Biochemist: The target is the regulatory protein GemA from Pasteurella skyensis, and the binder is an 80-residue minibinder.

Target sequence: MTMRKDKLIKLVHIAKSQLKMDDDVYRCLLKQHFNRSSSKELKVNELQDLVKVLQLKGAKIKLPFQPSKLSPMCRKVWAMWKAMANDGIIEKSTSTALNTYIRRLLLCSVRWQALTNDEANTIIESLKKWRERVGKENV

Starting binder: SRREREERLMARMDAEEREFYLRQARALMEFQEFLEQLEDFADSTGDPEAKAIAEELLRDFRKEAAEFEEFMDEFLAEYE

In silico complex, binder last:
């Protein structure tokens, strides 16, 4: 997951403040390294490079490695799978078994962590129907 | 202990699940270390504008970290 541009610009401001860098020095740095007049003109990858340049000059803020954030839909797929296993509906509750189920339903090899919203919705609806079928048989 | 519980529950994971969990746990730890550095800066800086920016980032990032911690706890708990 890539950090958003607005947050990167804020990190650059913090690094500049840590260095107590003059505006003239900063603008010279931007011109020298990126041939630009303002950090707002930089693309995300250039802003990442700018943070690294400021780190090399002594700034103590570095680019954080952000955790891989699963989409809410992928989290729901996983939660439903495990809940159904805890209820005894699903016998093999492993990630491998879930990925096999997904492959059979979607006819493509995609892991549950990488489902698109449309794909995840298809899996969720299929799991709901499975749960309903078992519920009718047990009641 | 907490570490012993975590190790016990990870043993119930398959290899793919364990690798995923460990990658996420490491990433979260590194992110929390970054948040501590940002907090230290916000508390010690004499630059009011930079302080305000740091505090804004901290609010956003703490929320993200908390949501991810909740997910990690839910993921681990499925192996009880």
């Amino acid at each position: 997951m890539t950090m958003r541009k607005d947050k990167l610009i804020k990190l650059v401001h913090i690094a500049k403040s840590q260095l107590k860098m003059d505006d003239d020095v900063y603008r010279c740095l931007l011109k020298q390294h990126f041939n630009r007049s303002s950090s707002k003109e930089l693309k995300v990858n250039e802003l990442q490079d700018l943070v690294k340049v400021l780190q090399l000059k002594g700034a103590k803020i570095k680019l954080p490695f952000q955790p891989s954030k699963l989409s809410p839909m992928c989290r729901k797929v996983w939660a439903m799978w495990k809940a159904m296993a805890n209820d005894g509906i699903i016998e093999k509750s492993t990630s491998t078994a879930l990925n096999t189920y997904i492959r059979r339903l979607l006819l493509c090899s995609v892991r549950w962590q990488a489902l698109t919203n449309d794909e995840a919705n298809t899996i969720i609806e299929s799991l709901k129907k499975w749960r309903e079928r078992v519920g009718k048989e047990n009641v | 202990s907490r570490r012993e519980r975590e190790e016990r529950l990870m043993a119930r994971m398959d290899a793919e699940e364990r690798e995923f969990y460990l990658r996420q746990a490491r990433a979260l730890m590194e992110f929390q270390e970054f948040l501590e550095q940002l907090e230290d800066f916000a508390d010690s800086t004499g630059d009011p504008e930079a302080k305000a920016i740091a505090e804004e980032l901290l609010r956003d990032f703490r929320k993200e970290a908390a949501e991810f911690e909740e997910f990690m706890d839910e993921f681990l708990a499925e192996y009880e």

Where do they meet?

Structural biologist: The binder's second and third helices lie along a helix near GemA's N terminus, a proline-containing loop and a further patch of helices and loops. All the structures and binding effects we discuss are computed, not measured.

Biochemist: What does the first round, A27->G + I53->Y, do?

Structural biologist: It is predicted to improve binding, so it becomes the template, the best design so far, on which further substitutions are made. Binder A27 rests against target F65, which glycine only grazes. Binder Y53 meets target K10, H13 and I14 as isoleucine does, perhaps covering them better with its broad ring, though either substitution could be responsible.

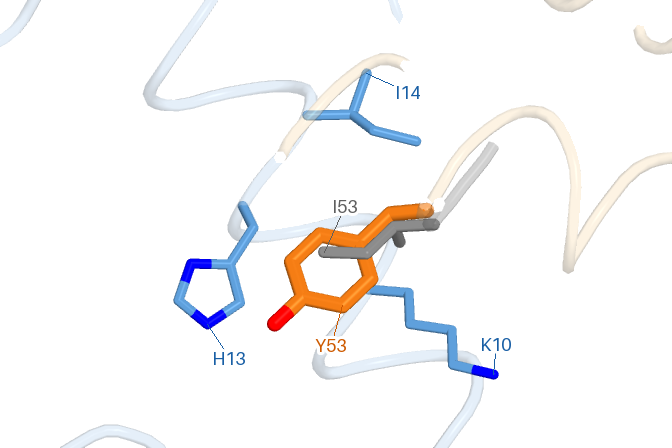
I53->Y beside target K10, H13 and I14, with the old side chain gray, the new one orange and target residues blue. The close-ups each come from a single predicted structure, whose polar contacts are dashed; the description keeps to bonds found in a majority of the models.

Biochemist: And E78->D?

Structural biologist: Predicted binding is about the same, and the template stays. The glutamate has no stable partner at this stage, and the shorter aspartate merely brushes target W78.

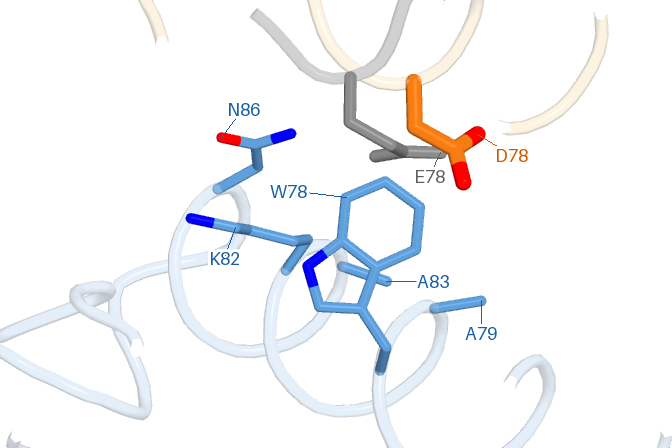
E78->D with target W78, K82 and N86.

Biochemist: What about E16->R?

Structural biologist: It is about level by the score and is not kept. Glutamate forms a salt bridge with target R111, whereas arginine pairs with target E119 and lies against V110. Trading one charge pair for another plausibly evens out.

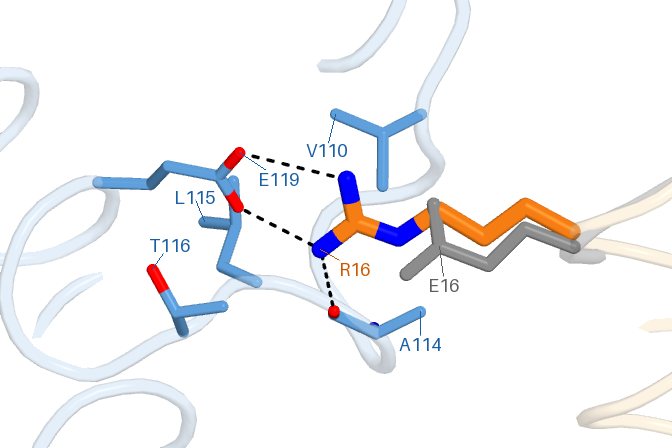
E16->R with target V110, A114 and E119.

Biochemist: How does E17->K + D60->H + F68->L fare?

Structural biologist: It is predicted to bind far more weakly, and the binder shifts. Binder positions 17 and 60 lose their salt bridges to target K82 and K7, respectively. Leucine also loses the phenylalanine's hold on target P67, S68 and K69. Both charge pairing and loop packing may contribute.

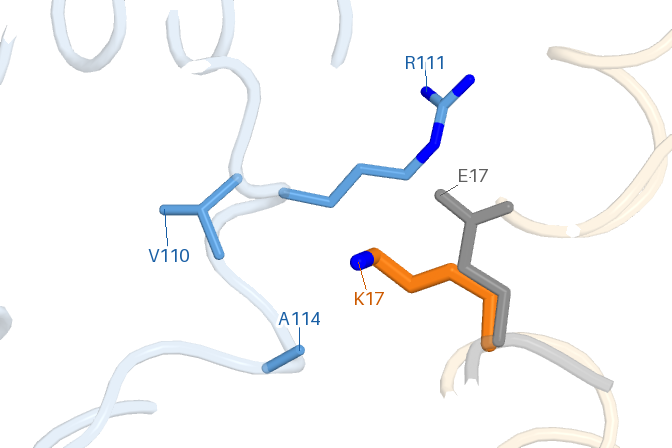
E17->K with target V110, R111 and A114.

Biochemist: And F31->M + Y53->H + F71->L?

Structural biologist: That is inferior by the score. Histidine keeps the tyrosine's partners, but binder position 31 lets go of target P64 and P67, and position 71 of target L70 and R75. Flat aromatic rings often sit well on prolines and aliphatic side chains, so removing them is a plausible cause.

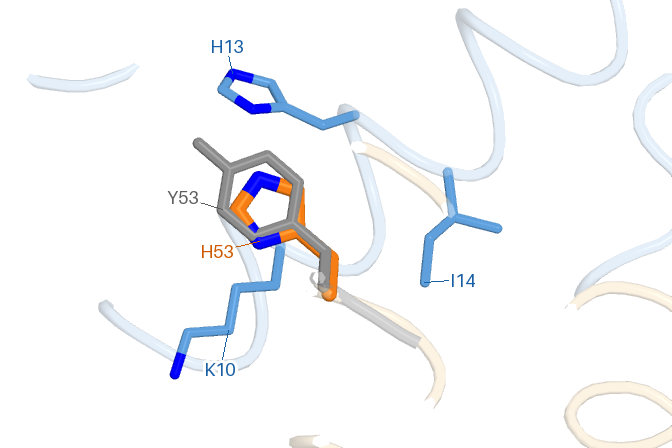
Y53->H with target K10, H13 and I14.

Biochemist: What happens with E16->R + Q24->R + Y79->Q?

Structural biologist: This design is predicted to bind more tightly and becomes the template. Binder R16 again switches from target R111 to E119. Binder R24 keeps the glutamine's hydrogen bond to the target backbone at S68 and adds one at K69. Binder position 79 trades packing against target W78 and K82 for a hydrogen bond to R111, which binder E17 now also engages. Since E16->R alone is neutral, the gain probably needs one or both of its companions.

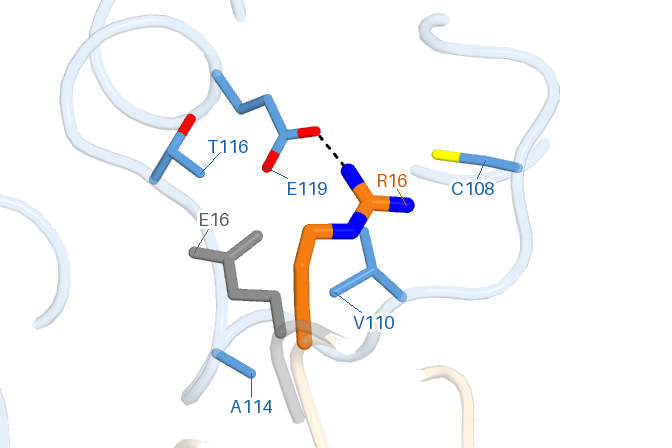
E16->R with target C108, V110 and E119.

Biochemist: What about F68->L by itself?

Structural biologist: It is predicted to impair binding severely, and no reliable bound arrangement emerges. In the template, binder F68 lies across target P67, S68 and K69. Leucine is hydrophobic too, so this loop seems to need the ring's size or shape.

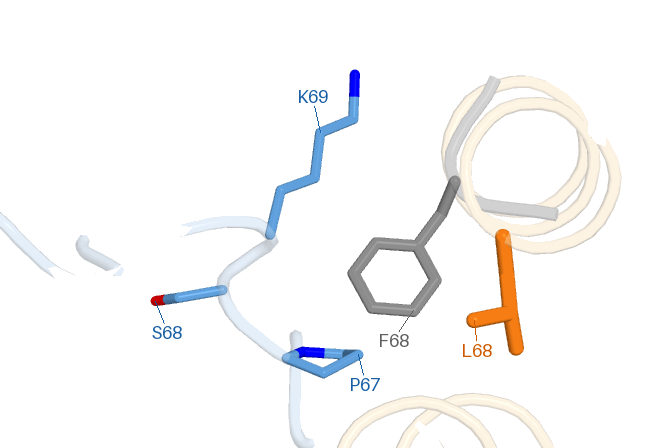
F68->L overlaid on the template complex, with target P67, S68 and K69.

Biochemist: And L57->D?

Structural biologist: It is far inferior by the score, and the binder cannot be placed with confidence. Leucine nestles against target K7, K10 and L11. An acid might look attractive near lysines, but their stems are hydrocarbon, and aspartate would probably bury a charge where nonpolar packing is needed.

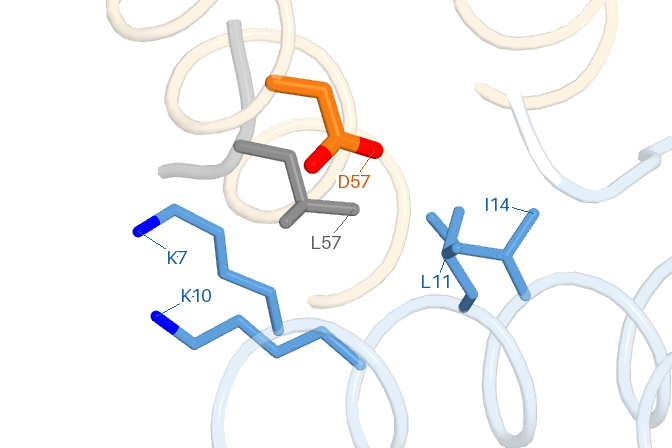
L57->D overlaid on the template complex, with target K7, K10 and L11.

Biochemist: What does R16->E + R24->Q + Y53->I give?

Structural biologist: Restoring those starting residues is predicted to impair binding greatly, and the binder moves. Its position 16 returns to target R111, position 24 loses the backbone bond to target K69, and its E17 loses packing against target V110 and R111. Isoleucine touches the same residues as tyrosine, so the contacts leave its share unexplained.

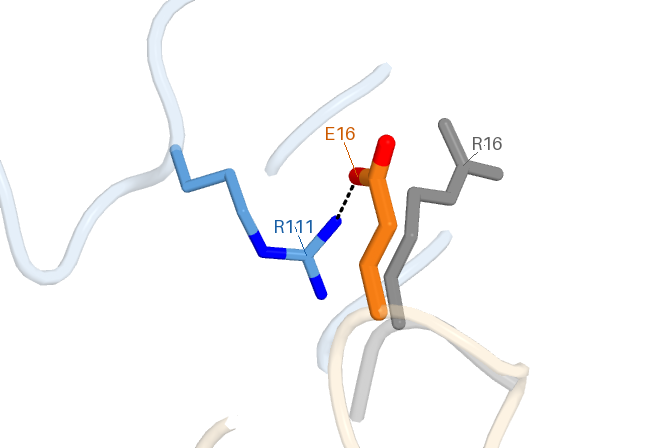
R16->E with target R111.

Biochemist: How about F31->L + E78->W?

Structural biologist: The pair is predicted to bind much more weakly. Leucine gives up the ring's contact with target P64 and Q66. In this template, binder E78 hydrogen-bonds to target S95 and pairs with R111, while tryptophan finds no lasting partner. Either loss could matter.

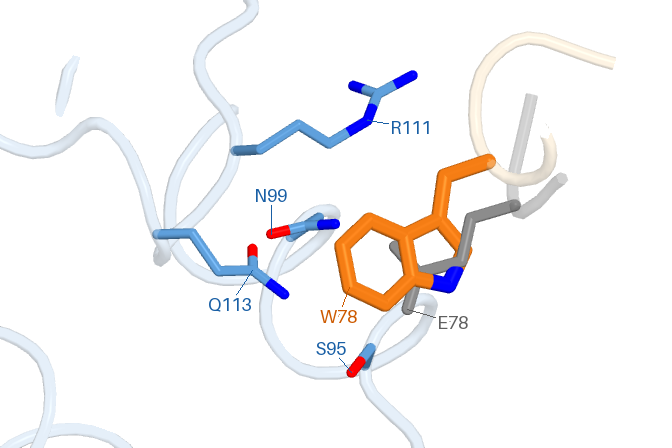
E78->W with target S95, N99 and R111.

Biochemist: And F34->L?

Structural biologist: It is superior by the score and becomes the template. Leucine keeps target I61 and P64 but drops the phenylalanine's contacts with L11 and K62. Meanwhile, binder R23 and R26 reach target F65, and binder R24 reaches target P67. The smaller side chain may let the helix settle better against this loop, although some other loop contacts disappear.

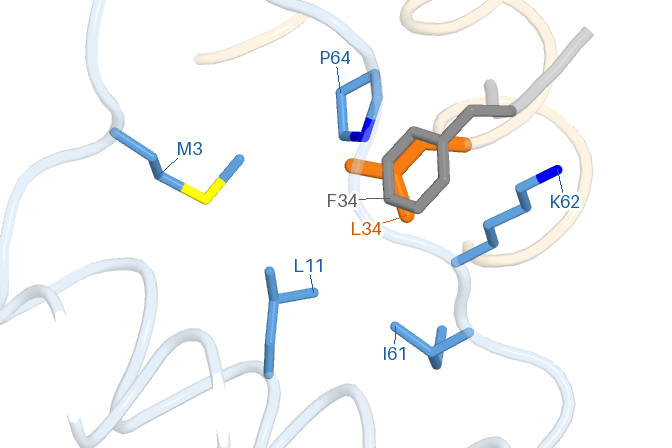
F34->L with target L11, I61, K62 and P64.

Biochemist: What comes of R24->Q + Y53->L?

Structural biologist: It is predicted to bind more weakly. Glutamine holds the target backbone at S68 but not at K69, while leucine keeps target K10, H13 and I14. Arginine's reach, tyrosine's breadth or both may be missed.

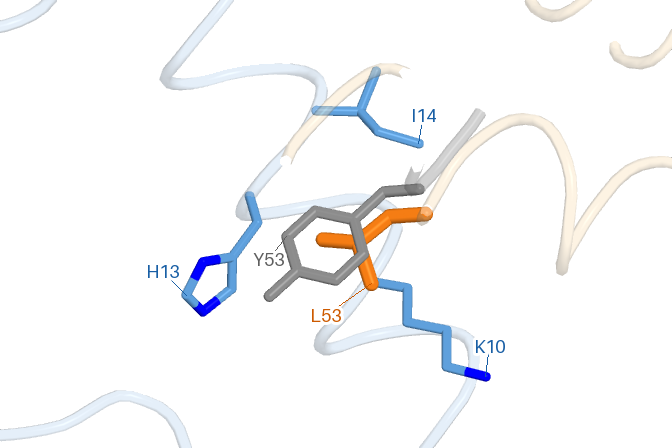
Y53->L with target K10, H13 and I14.

Biochemist: And E17->Y + F41->Y?

Structural biologist: That round is far inferior by the score, with no trustworthy model of the complex. In the template, binder E17 engages both the charge and the backbone of target R111, and binder F41 sits against target I14, S17 and Q18. Tyrosine cannot replace that salt bridge, and its hydroxyl may fit poorly at 41, but the effects cannot be separated.

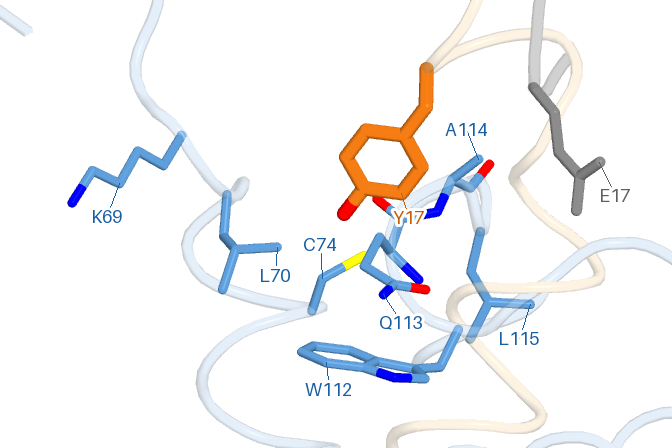
E17->Y overlaid on the template complex, with target L70, W112, Q113 and A114.

Biochemist: What does A54->Y do?

Structural biologist: It is predicted to impair binding sharply. Tyrosine presses against target I14, which alanine hardly reaches. However, binder Q37 loses target I61 and K62, and binder F41 loses target S17. The added bulk probably disturbs the surrounding fit.

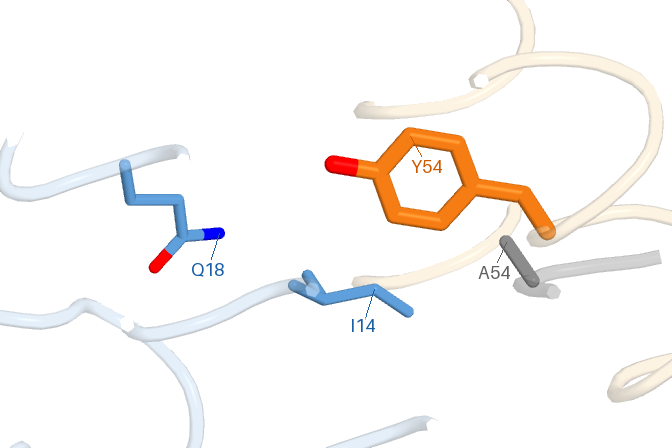
A54->Y with target I14 and Q18.

Biochemist: How does E17->Q + E67->W + F75->Q turn out?

Structural biologist: It is predicted to bind far more weakly, in a shifted position. Tryptophan gains packing against target S68, L70 and R75. But binder position 17 loses its hold on target V110, R111 and A114, and position 75 loses its packing and backbone bond with R111. Binder R16 leaves target E119 and ends up near the like-charged R111. Disruption of that patch seems to outweigh the new packing.

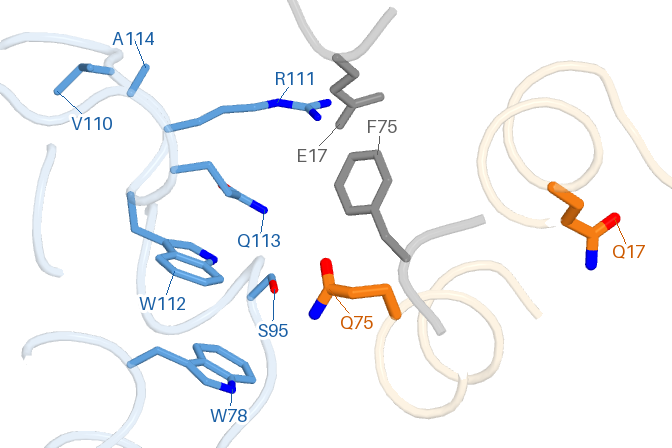
F75->Q and E17->Q with target V110, R111, Q113 and A114.

Biochemist: And F71->M?

Structural biologist: By the score, it is inferior. The ring rests on target K69 and L70, whereas methionine makes no persistent contact. Leucine also loses contact here, which suggests that an aromatic shape suits this spot.

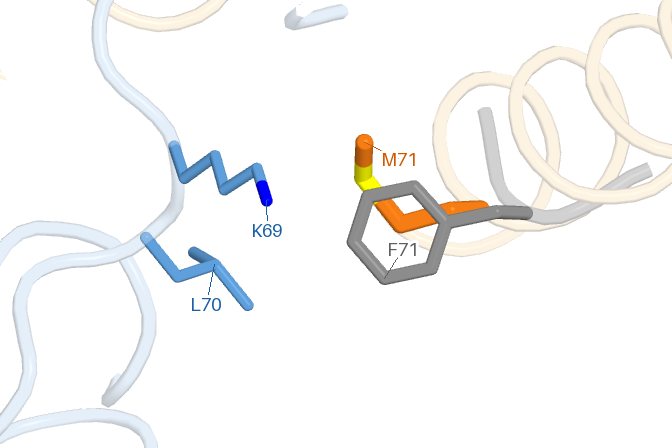
F71->M with target K69 and L70.

Biochemist: What about R24->E + E64->Q + E78->H?

Structural biologist: Together they are predicted to impair binding greatly, and the binder is displaced. Its position 24 trades backbone bonds to target S68 and K69 for contact with F65, and histidine loses the glutamate's links to target S95 and R111. Binder E64 only skims the target beforehand, so the other substitutions are likelier causes.

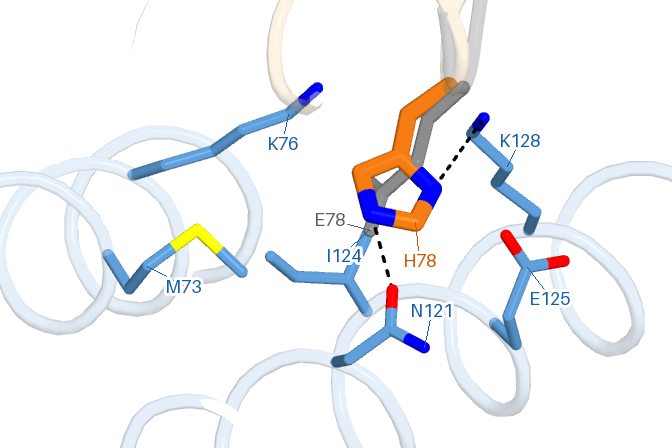
E78->H with target M73, K76, E125 and K128.

Biochemist: And F41->Y + L57->Y + F71->A?

Structural biologist: This variant is far inferior by the score, and its placement is too uncertain to read new contacts. Tyrosines may crowd the target helix around L11 and I14, while alanine removes the ring that meets target K69 and L70.

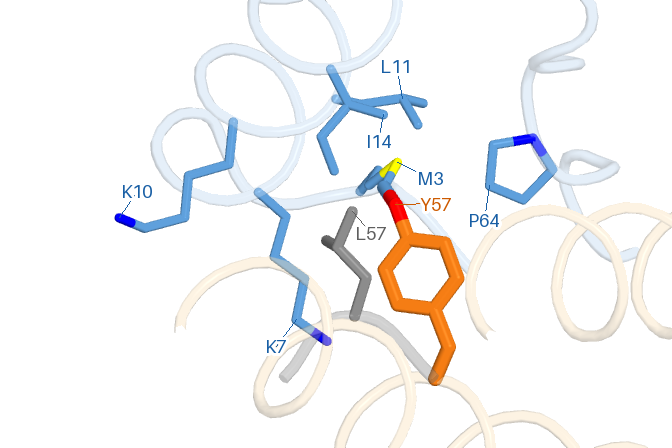
L57->Y with target K7, K10, L11 and I14.

Biochemist: What does Q37->H do?

Structural biologist: It is predicted to bind more weakly. Glutamine lies against target I61 and hydrogen-bonds to the backbone of K62, while histidine touches target K60 instead. The stiffer ring presumably cannot reproduce the amide's bonding geometry.

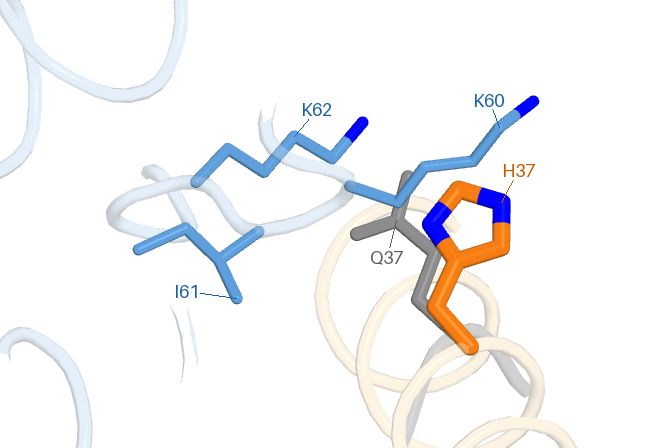
Q37->H with target K60, I61 and K62.

Biochemist: Which design is best overall?

Structural biologist: The template carrying E16->R + Q24->R + A27->G + F34->L + I53->Y + Y79->Q. It is predicted to bind far more tightly than the starting binder, with a confidently modelled interface.

Final binder: SRREREERLMARMDAREREFYLRRARGLMEFQELLEQLEDFADSTGDPEAKAYAEELLRDFRKEAAEFEEFMDEFLAEQE

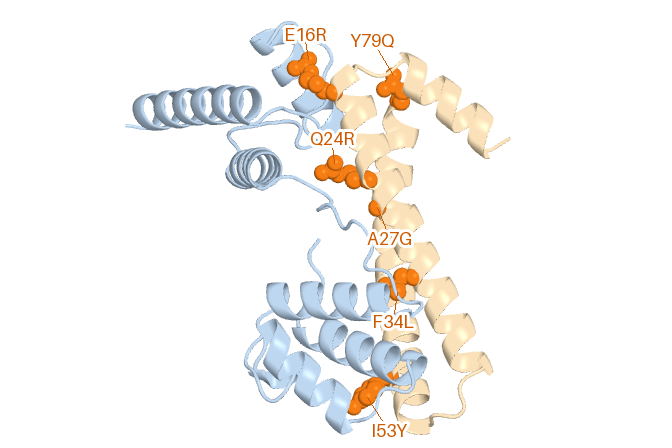
The final complex, with the target pale blue, the binder pale orange and side chains that differ from the start as orange spheres.

Biochemist: So what does GemA want from a binder?

Structural biologist: Against its N-terminal helix, the predictions favor packing from binder F41, Y53 and L57, with position 54 kept small. Along the target loop from I61 to L70, they favor leucine at binder position 34 and phenylalanine at 68, 71 and probably 31, with binder Q37 and R24 hydrogen-bonding to the loop's backbone. Around target R111, they favor binder acids at 17 and 78 alongside F75 and Q79, with binder R16 paired to target E119. Support for that patch, and for binder positions 24, 31, 41 and 53, comes from combined substitutions and is less certain.

The predictions argue against an acid at binder position 57, bulk at 54, histidine at 37, replacing the rings at 68 and 71 with aliphatic side chains, and stripping away the acids that pair with target R111.